Fitting an antibody Fv to the toxin YoeB

The site on toxin YoeB from a Candidatus Uhrbacteria bacterium mixes charged and greasy chemistry. An exposed phenylalanine lies between an aspartate and an arginine, with the N-terminus on one side and a basic patch on the other. A binder must cover the nonpolar surface while paying for the water it strips from those charges.

Target sequence, possibly a single domain: MPPEILRITEKKHIIPYLEARQLMQQYEKVKAQLLSGDTFRTSFKELNPQNSGIWSFRINKQFRAHSIFNGNTLRVYKIDNHQ

Starting Fv: VH: EVQLVESGGGLVKPGGSLKLSCAASGFTLSKFNSSWVRQSPEKRLEWVAEVSGVGGDTYYPDTLTGRFTISRDNAKNTLYLEMTSLRSEDTAMYYCASRRYNTEYWGQGTLVTVSA VL: DIVMTQSPSSLAVSVGEKVTMSCRSSQSLLDDDDKNDSLAWFQQKPGQSPKMLIYWVSIRYSGVPDRFTGSGSGTDFTLTISSVQAEDLAVYYCKQLLDDYTFGGGTKLEIK

Predicted starting complex, target first:
């Protein structure tokens, strides 16, 4: 089970990447869902292998975010263009 | 003590309207995803509406679009389901449920009967 | 709509026996390359509301005993109870989480 998410932060390149692709509205909506504890609509799950420490969530059908926990802070470090 | 208590069910004629309430205590409703799930007399379960905690976005199955409205009053810590144009197939026990990560709460249900 | 079909509709077993029940979806529940499909299992005991047992096919929800295991992928999923206890008397539902959530028709487990 994931830790409770109390805060979401991004590495420096994430927001510019999302802005360049007009994904910011979708991303902000997904962050709000994650902060509400939504693990299903956001497809929030730990990537294989088990205990990888890397958590994925869906921004839309094409894009996913990869993230790691520091306590109750989820840090987004990569956006994956998944088709 | 955590509780979800549904109310507002009853007998209503086809074409009628009804507003269900779900009063939450022991936790802050707006921090949870909350939903209504109904169970027919045949024991079939159907998800009917959801509202997200932060942001308050609402979701509905396509088959019920336009007839049911979920809402939340944060000051009263209460979830609602407004139902219109009711049909006999809407007869069911209506449960409210709230979930946040590894925490899930359910009410005991309120019965809605749609009959001529 | 994604149709969820469960079998058998009911079964009866003695305490300590192993139980296996099946859930099939009308389309794949795989969300992407990820091996954790969008499938959950719920338990509803007599006179009670449903409760989540398992999500992402095989991950037990908080407080669920390890005798409950989920498996499967794609369109075919299984819930197994390795040693049934008297308190496991319930109807078990699968639920897809991929799009417009839908439940299966349920499998009723009775204790002899």
């Amino acid at each position: 089970m994931p830790p409770e998410i109390l805060r979401i932060t991004e590495k420096k390149h994430i927001i510019p990447y999302l802005e360049a692709r007009q994904l910011m509205q979708q991303y902000e909506k997904v962050k709000a869902q994650l902060l509400s504890g939504d693990t299903f609509r956001t497809s929030f799950k730990e990537l294989n292998p088990q205990n990888s420490g890397i958590w994925s969530f869906r921004i839309n059908k094409q894009f996913r975010a990869h993230s790691i926990f520091n306590g109750n802070t989820l840090r987004v470090y990569k956006i994956d263009n998944h088709q | 003590e955590v509780q979800l208590v549904e109310s507002g069910g009853g007998l209503v004629k086809p074409g009628g309207s009804l507003k269900l309430s779900c009063a939450a205590s022991g936790f802050t409703l707006s921090k949870f995803n909350s939903s209504w799930v109904r169970q027919s007399p045949e024991k079939r379960l159907e998800w009917v509406a959801e509202v997200s905690g932060v942001g308050g976005d609402t979701y509905y199955p396509d088959t019920l679009t336009g007839r049911f409205t979920i809402s939340r009053d944060n000051a009263k810590n209460t979830l609602y389901l407004e139902m219109t144009s009711l049909r006999s197939e809407d007869t069911a026990m209506y449960y409210c449920a709230s979930r946040r990560y590894n925490t899930e709460y359910w009410g005991q249900g309120t019965l809605v009967t749609v009959s001529a | 709509d994604i149709v969820m079909t469960q079998s058998p509709s009911s079964l009866a077993v003695s305490v300590g026996e192993k139980v296996t029940m099946s859930c099939r979806s009308s389309q794949s529940l795989l969300d992407d390359d990820d091996k954790n499909d969008s499938l959950a299992w719920f338990q509803q005991k007599p006179g009670q509301s449903p409760k989540m047992l398992i999500y992402w096919v095989s991950i037990r929800y908080s407080g669920v005993p390890d005798r409950f295991t989920g498996s499967g992928s794609g369109t075919d999923f299984t819930l197994t109870i390795s040693s049934v206890q008297a308190e496991d008397l319930a109807v078990y539902y699968c639920k897809q989480l991929l799009d417009d959530y839908t439940f299966g028709g349920g499998t009723k487990l009775e204790i002899k």

The structures and binding outcomes here were computed, and none was measured. Binder residues carry H: or L: for the heavy or light chain, numbered sequentially along each, and unprefixed residues belong to the target.

In the starting model, CDR-H3 lay against the N-terminus and the loop around G37, CDR-H2 met the helix from K29 to S36, and CDR-L1 faced R58 and R64. H:R99, L:M52, L:Y55, L:W56 and L:L97 surrounded F40. A script chose the substitutions, and each step was made on and compared with the incumbent, the best design so far.

Step 1 was H:N102Y+L:L98Y. H:N102, in CDR-H3, rested against M1, while L:L98 in CDR-L3 had no steady contact. The pair came out behind in the prediction. H:Y102 lay on T39 and F40, and L:Y98 made no lasting contact. L:Y101 gained a hydrogen bond to R41, but those from H:R99 to T39 and H:Y101 to the L34 backbone disappeared. Neither substitution could be blamed individually.

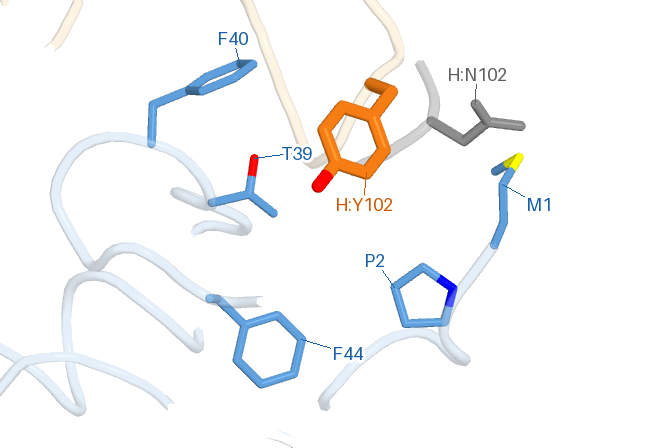
H:N102Y near M1, T39 and F40, with the old side chain in gray, the new one in orange and target residues in blue. Each close-up shows one of several predicted models, with close polar atoms joined by dashes; the text counts only contacts that most of the models share.

Step 2, H:D57F, replaced a CDR-H2 aspartate that lay against K29 and formed a salt bridge with it. Predicted binding was essentially unchanged, and the starting design stayed. The ring covered K29 and A32, so nonpolar contact apparently made up for an exposed ion pair.

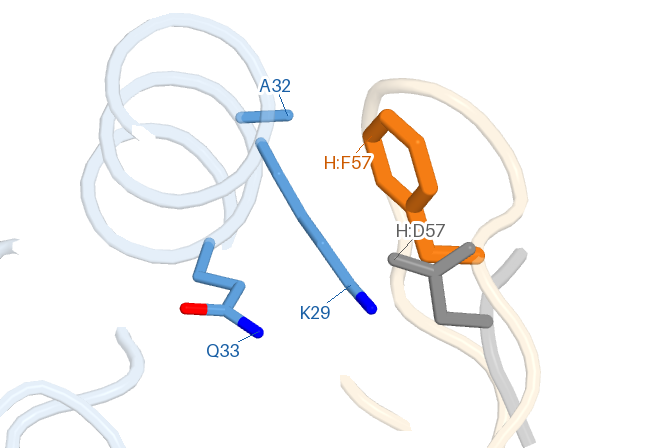
H:D57F beside K29, A32 and Q33.

Step 3 combined H:R99N in CDR-H3 with the framework substitution L:Y55P. The arginine hydrogen-bonded to T39 and leaned on F40, and the tyrosine touched M1 and F40. The variant fell far behind in silico and could not be placed reliably. Shortening both side chains probably uncovered F40, and proline may also have distorted the framework.

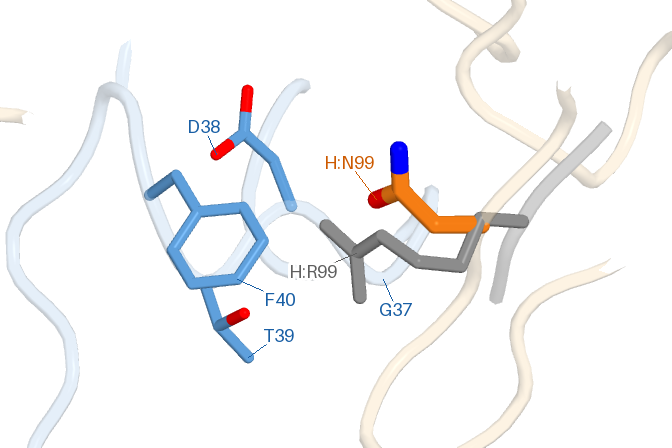
H:R99N with D38, T39 and F40.

Step 4 was H:F32L, at a CDR-H1 residue that only grazed S36. It was predicted to impair binding severely, and no dependable pose emerged. So marginal a contact does not explain this, though the ring may have supported the loop from within.

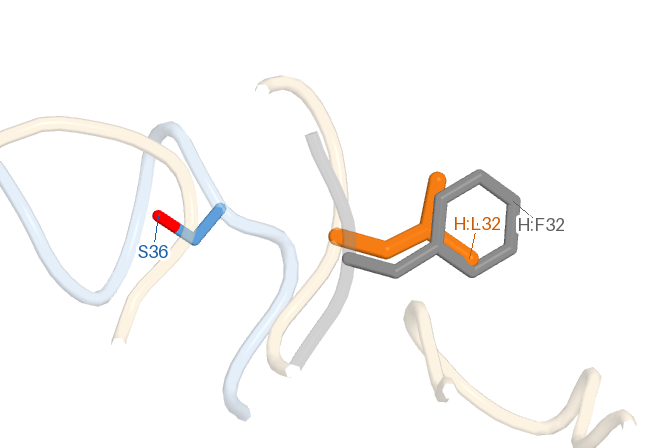
H:F32L next to S36.

In step 5, L:D33S+L:D34Y changed CDR-L1 aspartates that had no stable target contact. The design underperformed badly in silico, leaving its position uncertain. No lost contact accounts for that, but the acids may have shaped the loop or complemented the basic patch from a distance.

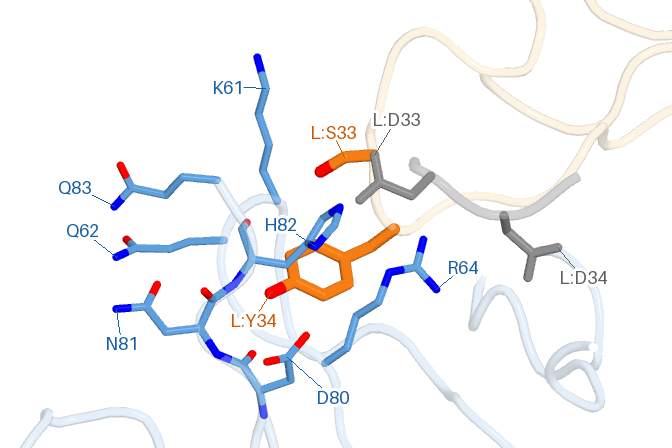
L:D33S+L:D34Y laid onto the earlier design's pose, near K61, R64 and H82.

Step 6 tried H:N33A+H:R99E+L:D34G. H:N33 in CDR-H1 touched and hydrogen-bonded to D38, H:R99 met T39 and F40, and L:D34 had no regular partner. This came out far behind in the prediction, without a trustworthy pose. Removing a donor to D38 and adding an acid nearby was plausibly costly, although the effects could not be separated.

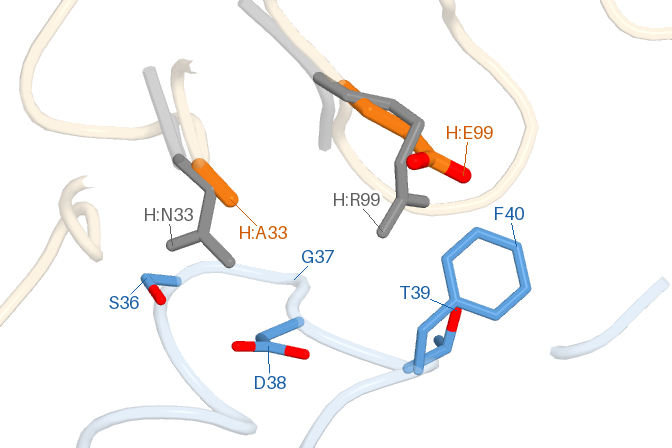
H:N33A and H:R99E around D38, T39 and F40.

Step 7 was H:Y59S+H:R100K+H:Y101F. H:Y59 in CDR-H2 hydrogen-bonded to Q33 and lay on R41. In CDR-H3, H:R100 paired with E4 and bonded to the L35 backbone, while H:Y101 rested on E4, I5 and G37 and bonded to the backbones of I5, L34 and G37. Predicted binding dropped sharply, and the complex could not be modelled with confidence. Even the conservative-looking substitutions removed hydrogen-bonding groups, which may have mattered against so much exposed backbone.

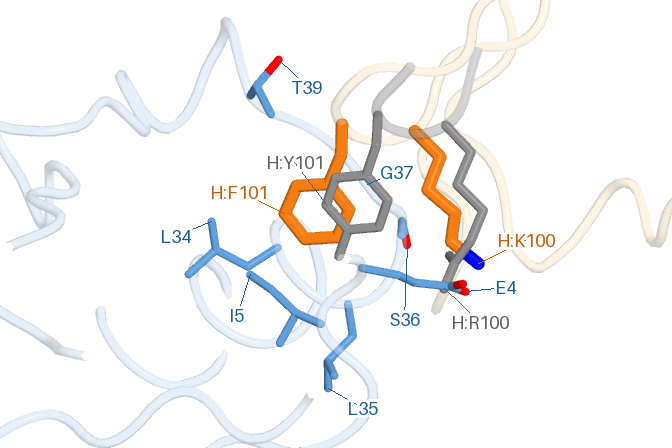
H:R100K and H:Y101F laid onto the earlier design's pose, with E4, I5, L35 and G37.

Step 8 introduced L:D32R+L:D34G+L:Y61F. L:D32 in CDR-L1 formed a salt bridge with R64 and touched H82, L:D34 had no steady contact, and L:Y61 in CDR-L2 brushed M1. The variant underperformed in silico and had no reliable pose. An arginine facing R64 could have been repelled, though the other substitutions may have contributed.

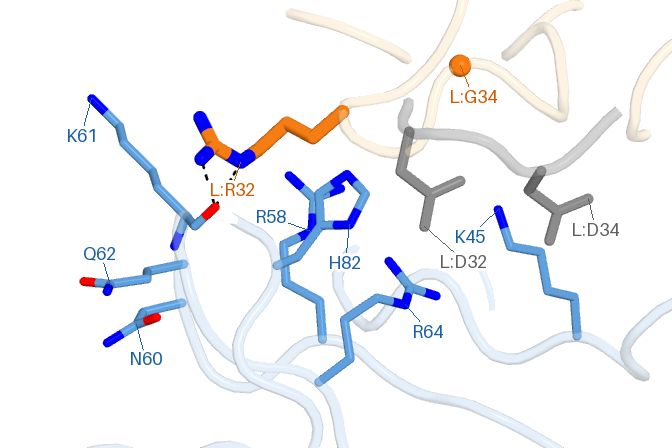
L:D32R and L:D34G near R58, R64 and H82.

Step 9, L:I59T, altered a CDR-L2 residue that just reached M1. The prediction stayed about level, and the substitution was not kept. Threonine made no steady contact, suggesting that the isoleucine had contributed little.

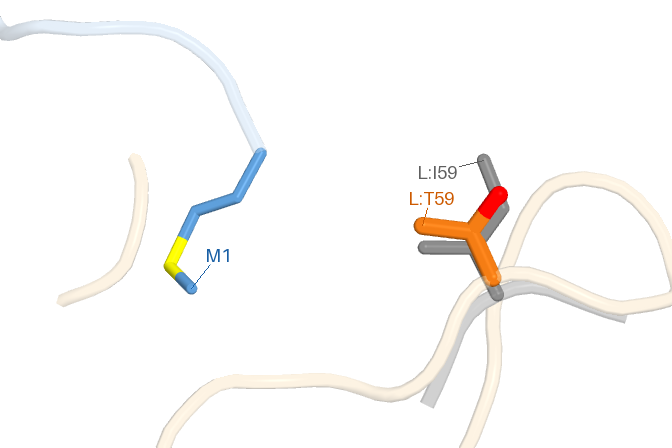
L:I59T and M1.

Step 10 put H:V54T+H:Y59E into CDR-H2. The valine nestled against A32, L35 and S36, with a backbone hydrogen bond to S36, and the tyrosine met Q33 and R41. The pair was predicted to impair binding greatly and yielded no convincing pose. Both substitutions made the surface against the helix more polar, and either could have been responsible.

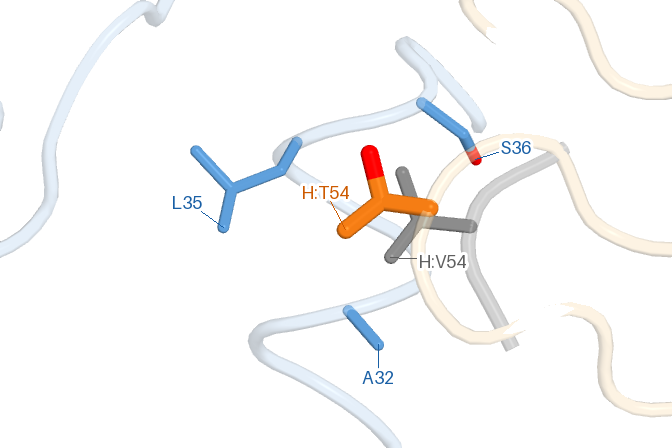
H:V54T beside A32, L35 and S36.

Step 11 brought together H:L29F+H:D57F+H:N102Y. H:L29 in CDR-H1 had no stable target contact, H:D57 paired with K29, and H:N102 touched M1. This design came out ahead in the prediction and became the incumbent. H:Y102 covered T39 and F40 and hydrogen-bonded to T39, H:F57 lay on K29, and H:F29 still had no steady partner. Elsewhere H:K31 gained a salt bridge to E4, while H:R99 lost its bond to T39. Better coverage of F40 may have helped, but H:N102Y had also been in the unsuccessful pair of step 1, and H:D57F alone had been neutral, so the credit belonged to the combination.

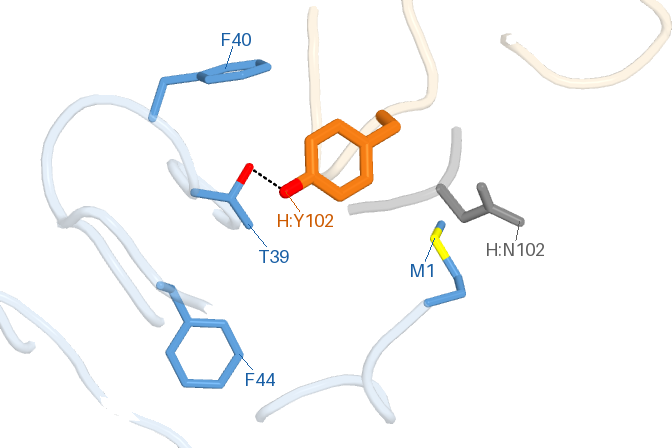
H:N102Y with M1, T39, F40 and F44.

Step 12 was L:D31I in CDR-L1. In the incumbent, this aspartate hydrogen-bonded to S43 and formed salt bridges with K45 and R58. The substitution outperformed the incumbent in silico and was carried forward. Isoleucine lay against R58 and R64, H:Y102 reached P2 and H:F57 reached Q33, while H:V54 lost much of its hold on the helix. Exposed salt bridges often barely repay their desolvation, and covering the arginines' nonpolar portions may have been worth more. The shifts in the heavy chain could also have contributed.

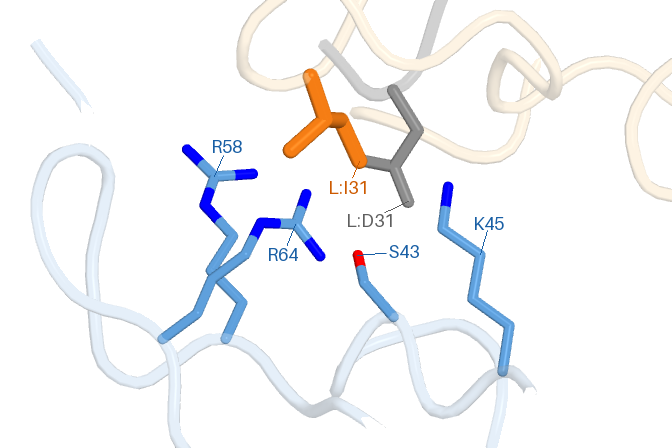
L:D31I among S43, K45, R58 and R64.

Step 13, H:F57H, changed the ring that now spanned K29, A32 and Q33. It was predicted to impair binding and was dropped. Histidine only skimmed K29 and A32. It probably offered neither phenylalanine's nonpolar coverage nor aspartate's attraction to the lysine.

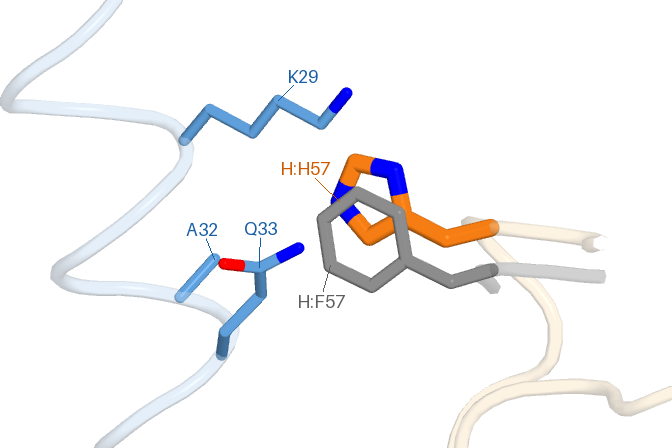
H:F57H against K29, A32 and Q33.

Step 14 was L:S38K, at a CDR-L1 serine with no persistent contact. It made no appreciable difference in silico, so the incumbent stood. Lysine hydrogen-bonded to S43 and the F40 backbone, but the cost of desolvating and ordering a long, charged side chain may have cancelled the gain.

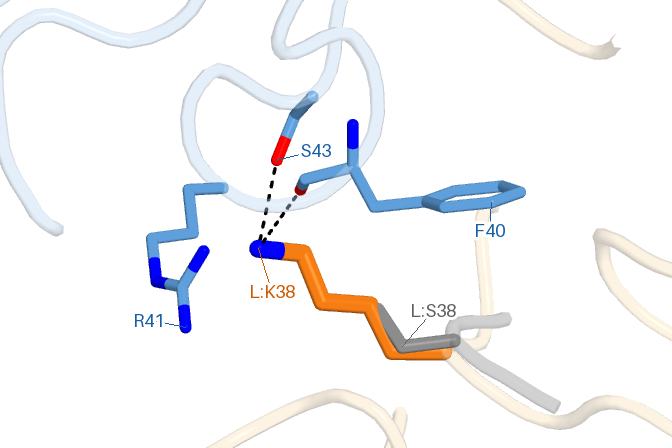
L:S38K near F40, R41 and S43.

Step 15 paired H:Y101F+L:D32R. The tyrosine lay on E4, G37 and T39 and hydrogen-bonded to the I5 backbone, while the aspartate paired with R64 and touched H82. The variant came out far behind in the prediction. Phenylalanine kept the packing and the backbone bond to G37 but lost the hydrogen bonds to I5 and T39, and L:R32 sat against the like charge of R64. Both looked unfavorable, in keeping with steps 7 and 8, but neither was tested alone.

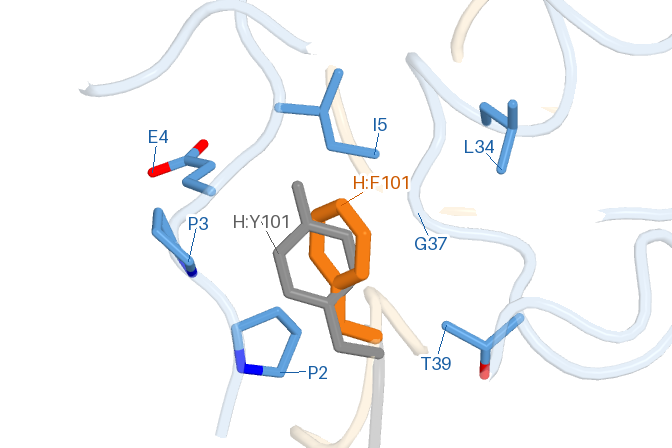
H:Y101F with E4, I5, G37 and T39.

Step 16 was L:D32S+L:I59T. The aspartate still met R64 and H82, and the isoleucine had no steady contact. The pair was predicted to improve binding and became the incumbent. Serine rested on R64, while threonine had no lasting partner. Since L:I59T had been neutral on the starting design, serine was the likelier contributor. A small neutral residue may have fitted against R64 without aspartate's desolvation cost or arginine's repulsion.

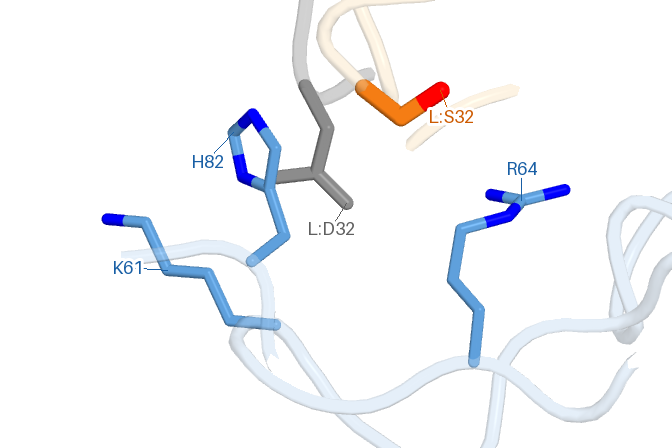
L:D32S beside K61, R64 and H82.

Step 17, H:Y102I, replaced a tyrosine that by now covered M1, P2, T39 and F40 and hydrogen-bonded to the F44 backbone. It underperformed heavily in silico and was discarded. Isoleucine touched only M1, and the salt bridge between H:R99 and D38 was also lost. A short, branched side chain apparently could not span this surface or replace the hydroxyl.

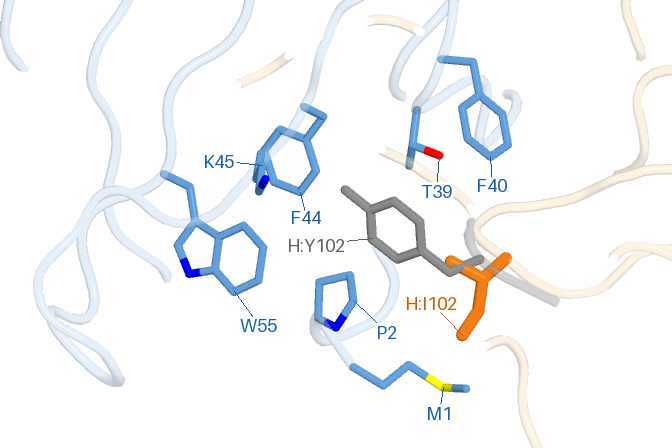
H:Y102I with M1, P2, T39, F40 and F44.

The best design was the one from step 16, carrying H:L29F+H:D57F+H:N102Y+L:D31I+L:D32S+L:I59T. It came out far ahead of the start in the prediction, with a moderately confident interface.

Final Fv: VH: EVQLVESGGGLVKPGGSLKLSCAASGFTFSKFNSSWVRQSPEKRLEWVAEVSGVGGFTYYPDTLTGRFTISRDNAKNTLYLEMTSLRSEDTAMYYCASRRYYTEYWGQGTLVTVSA VL: DIVMTQSPSSLAVSVGEKVTMSCRSSQSLLISDDKNDSLAWFQQKPGQSPKMLIYWVSTRYSGVPDRFTGSGSGTDFTLTISSVQAEDLAVYYCKQLLDDYTFGGGTKLEIK

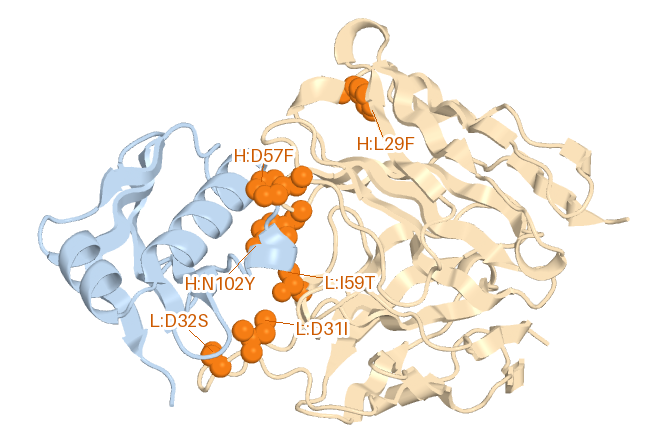
The final complex, with the target in pale blue, the binder in pale orange and the side chains that differ from the start as orange spheres.

The predictions favored enclosing F40 with H:R99, H:Y102, L:M52, L:Y55, L:W56 and L:L97. The clearest preference was for tyrosine over isoleucine at H:102, where a long aromatic side chain could both pack and reach the target backbone. Beside it, the models favored keeping tyrosine at H:101 for the I5 backbone, arginines at H:99 and H:100 for D38 and E4, and tyrosine at H:59 for Q33 and R41, although these were changed only in combinations.

At the basic patch, the predictions favored neutral contact over salt bridges, with isoleucine at L:31, which ended up against S43, and probably serine at L:32. Against K29, either phenylalanine or aspartate served at H:57. They argued against histidine there, leucine in place of H:F32, and combinations that put arginine opposite R64, stripped polar groups from CDR-H3 or replaced L:D34.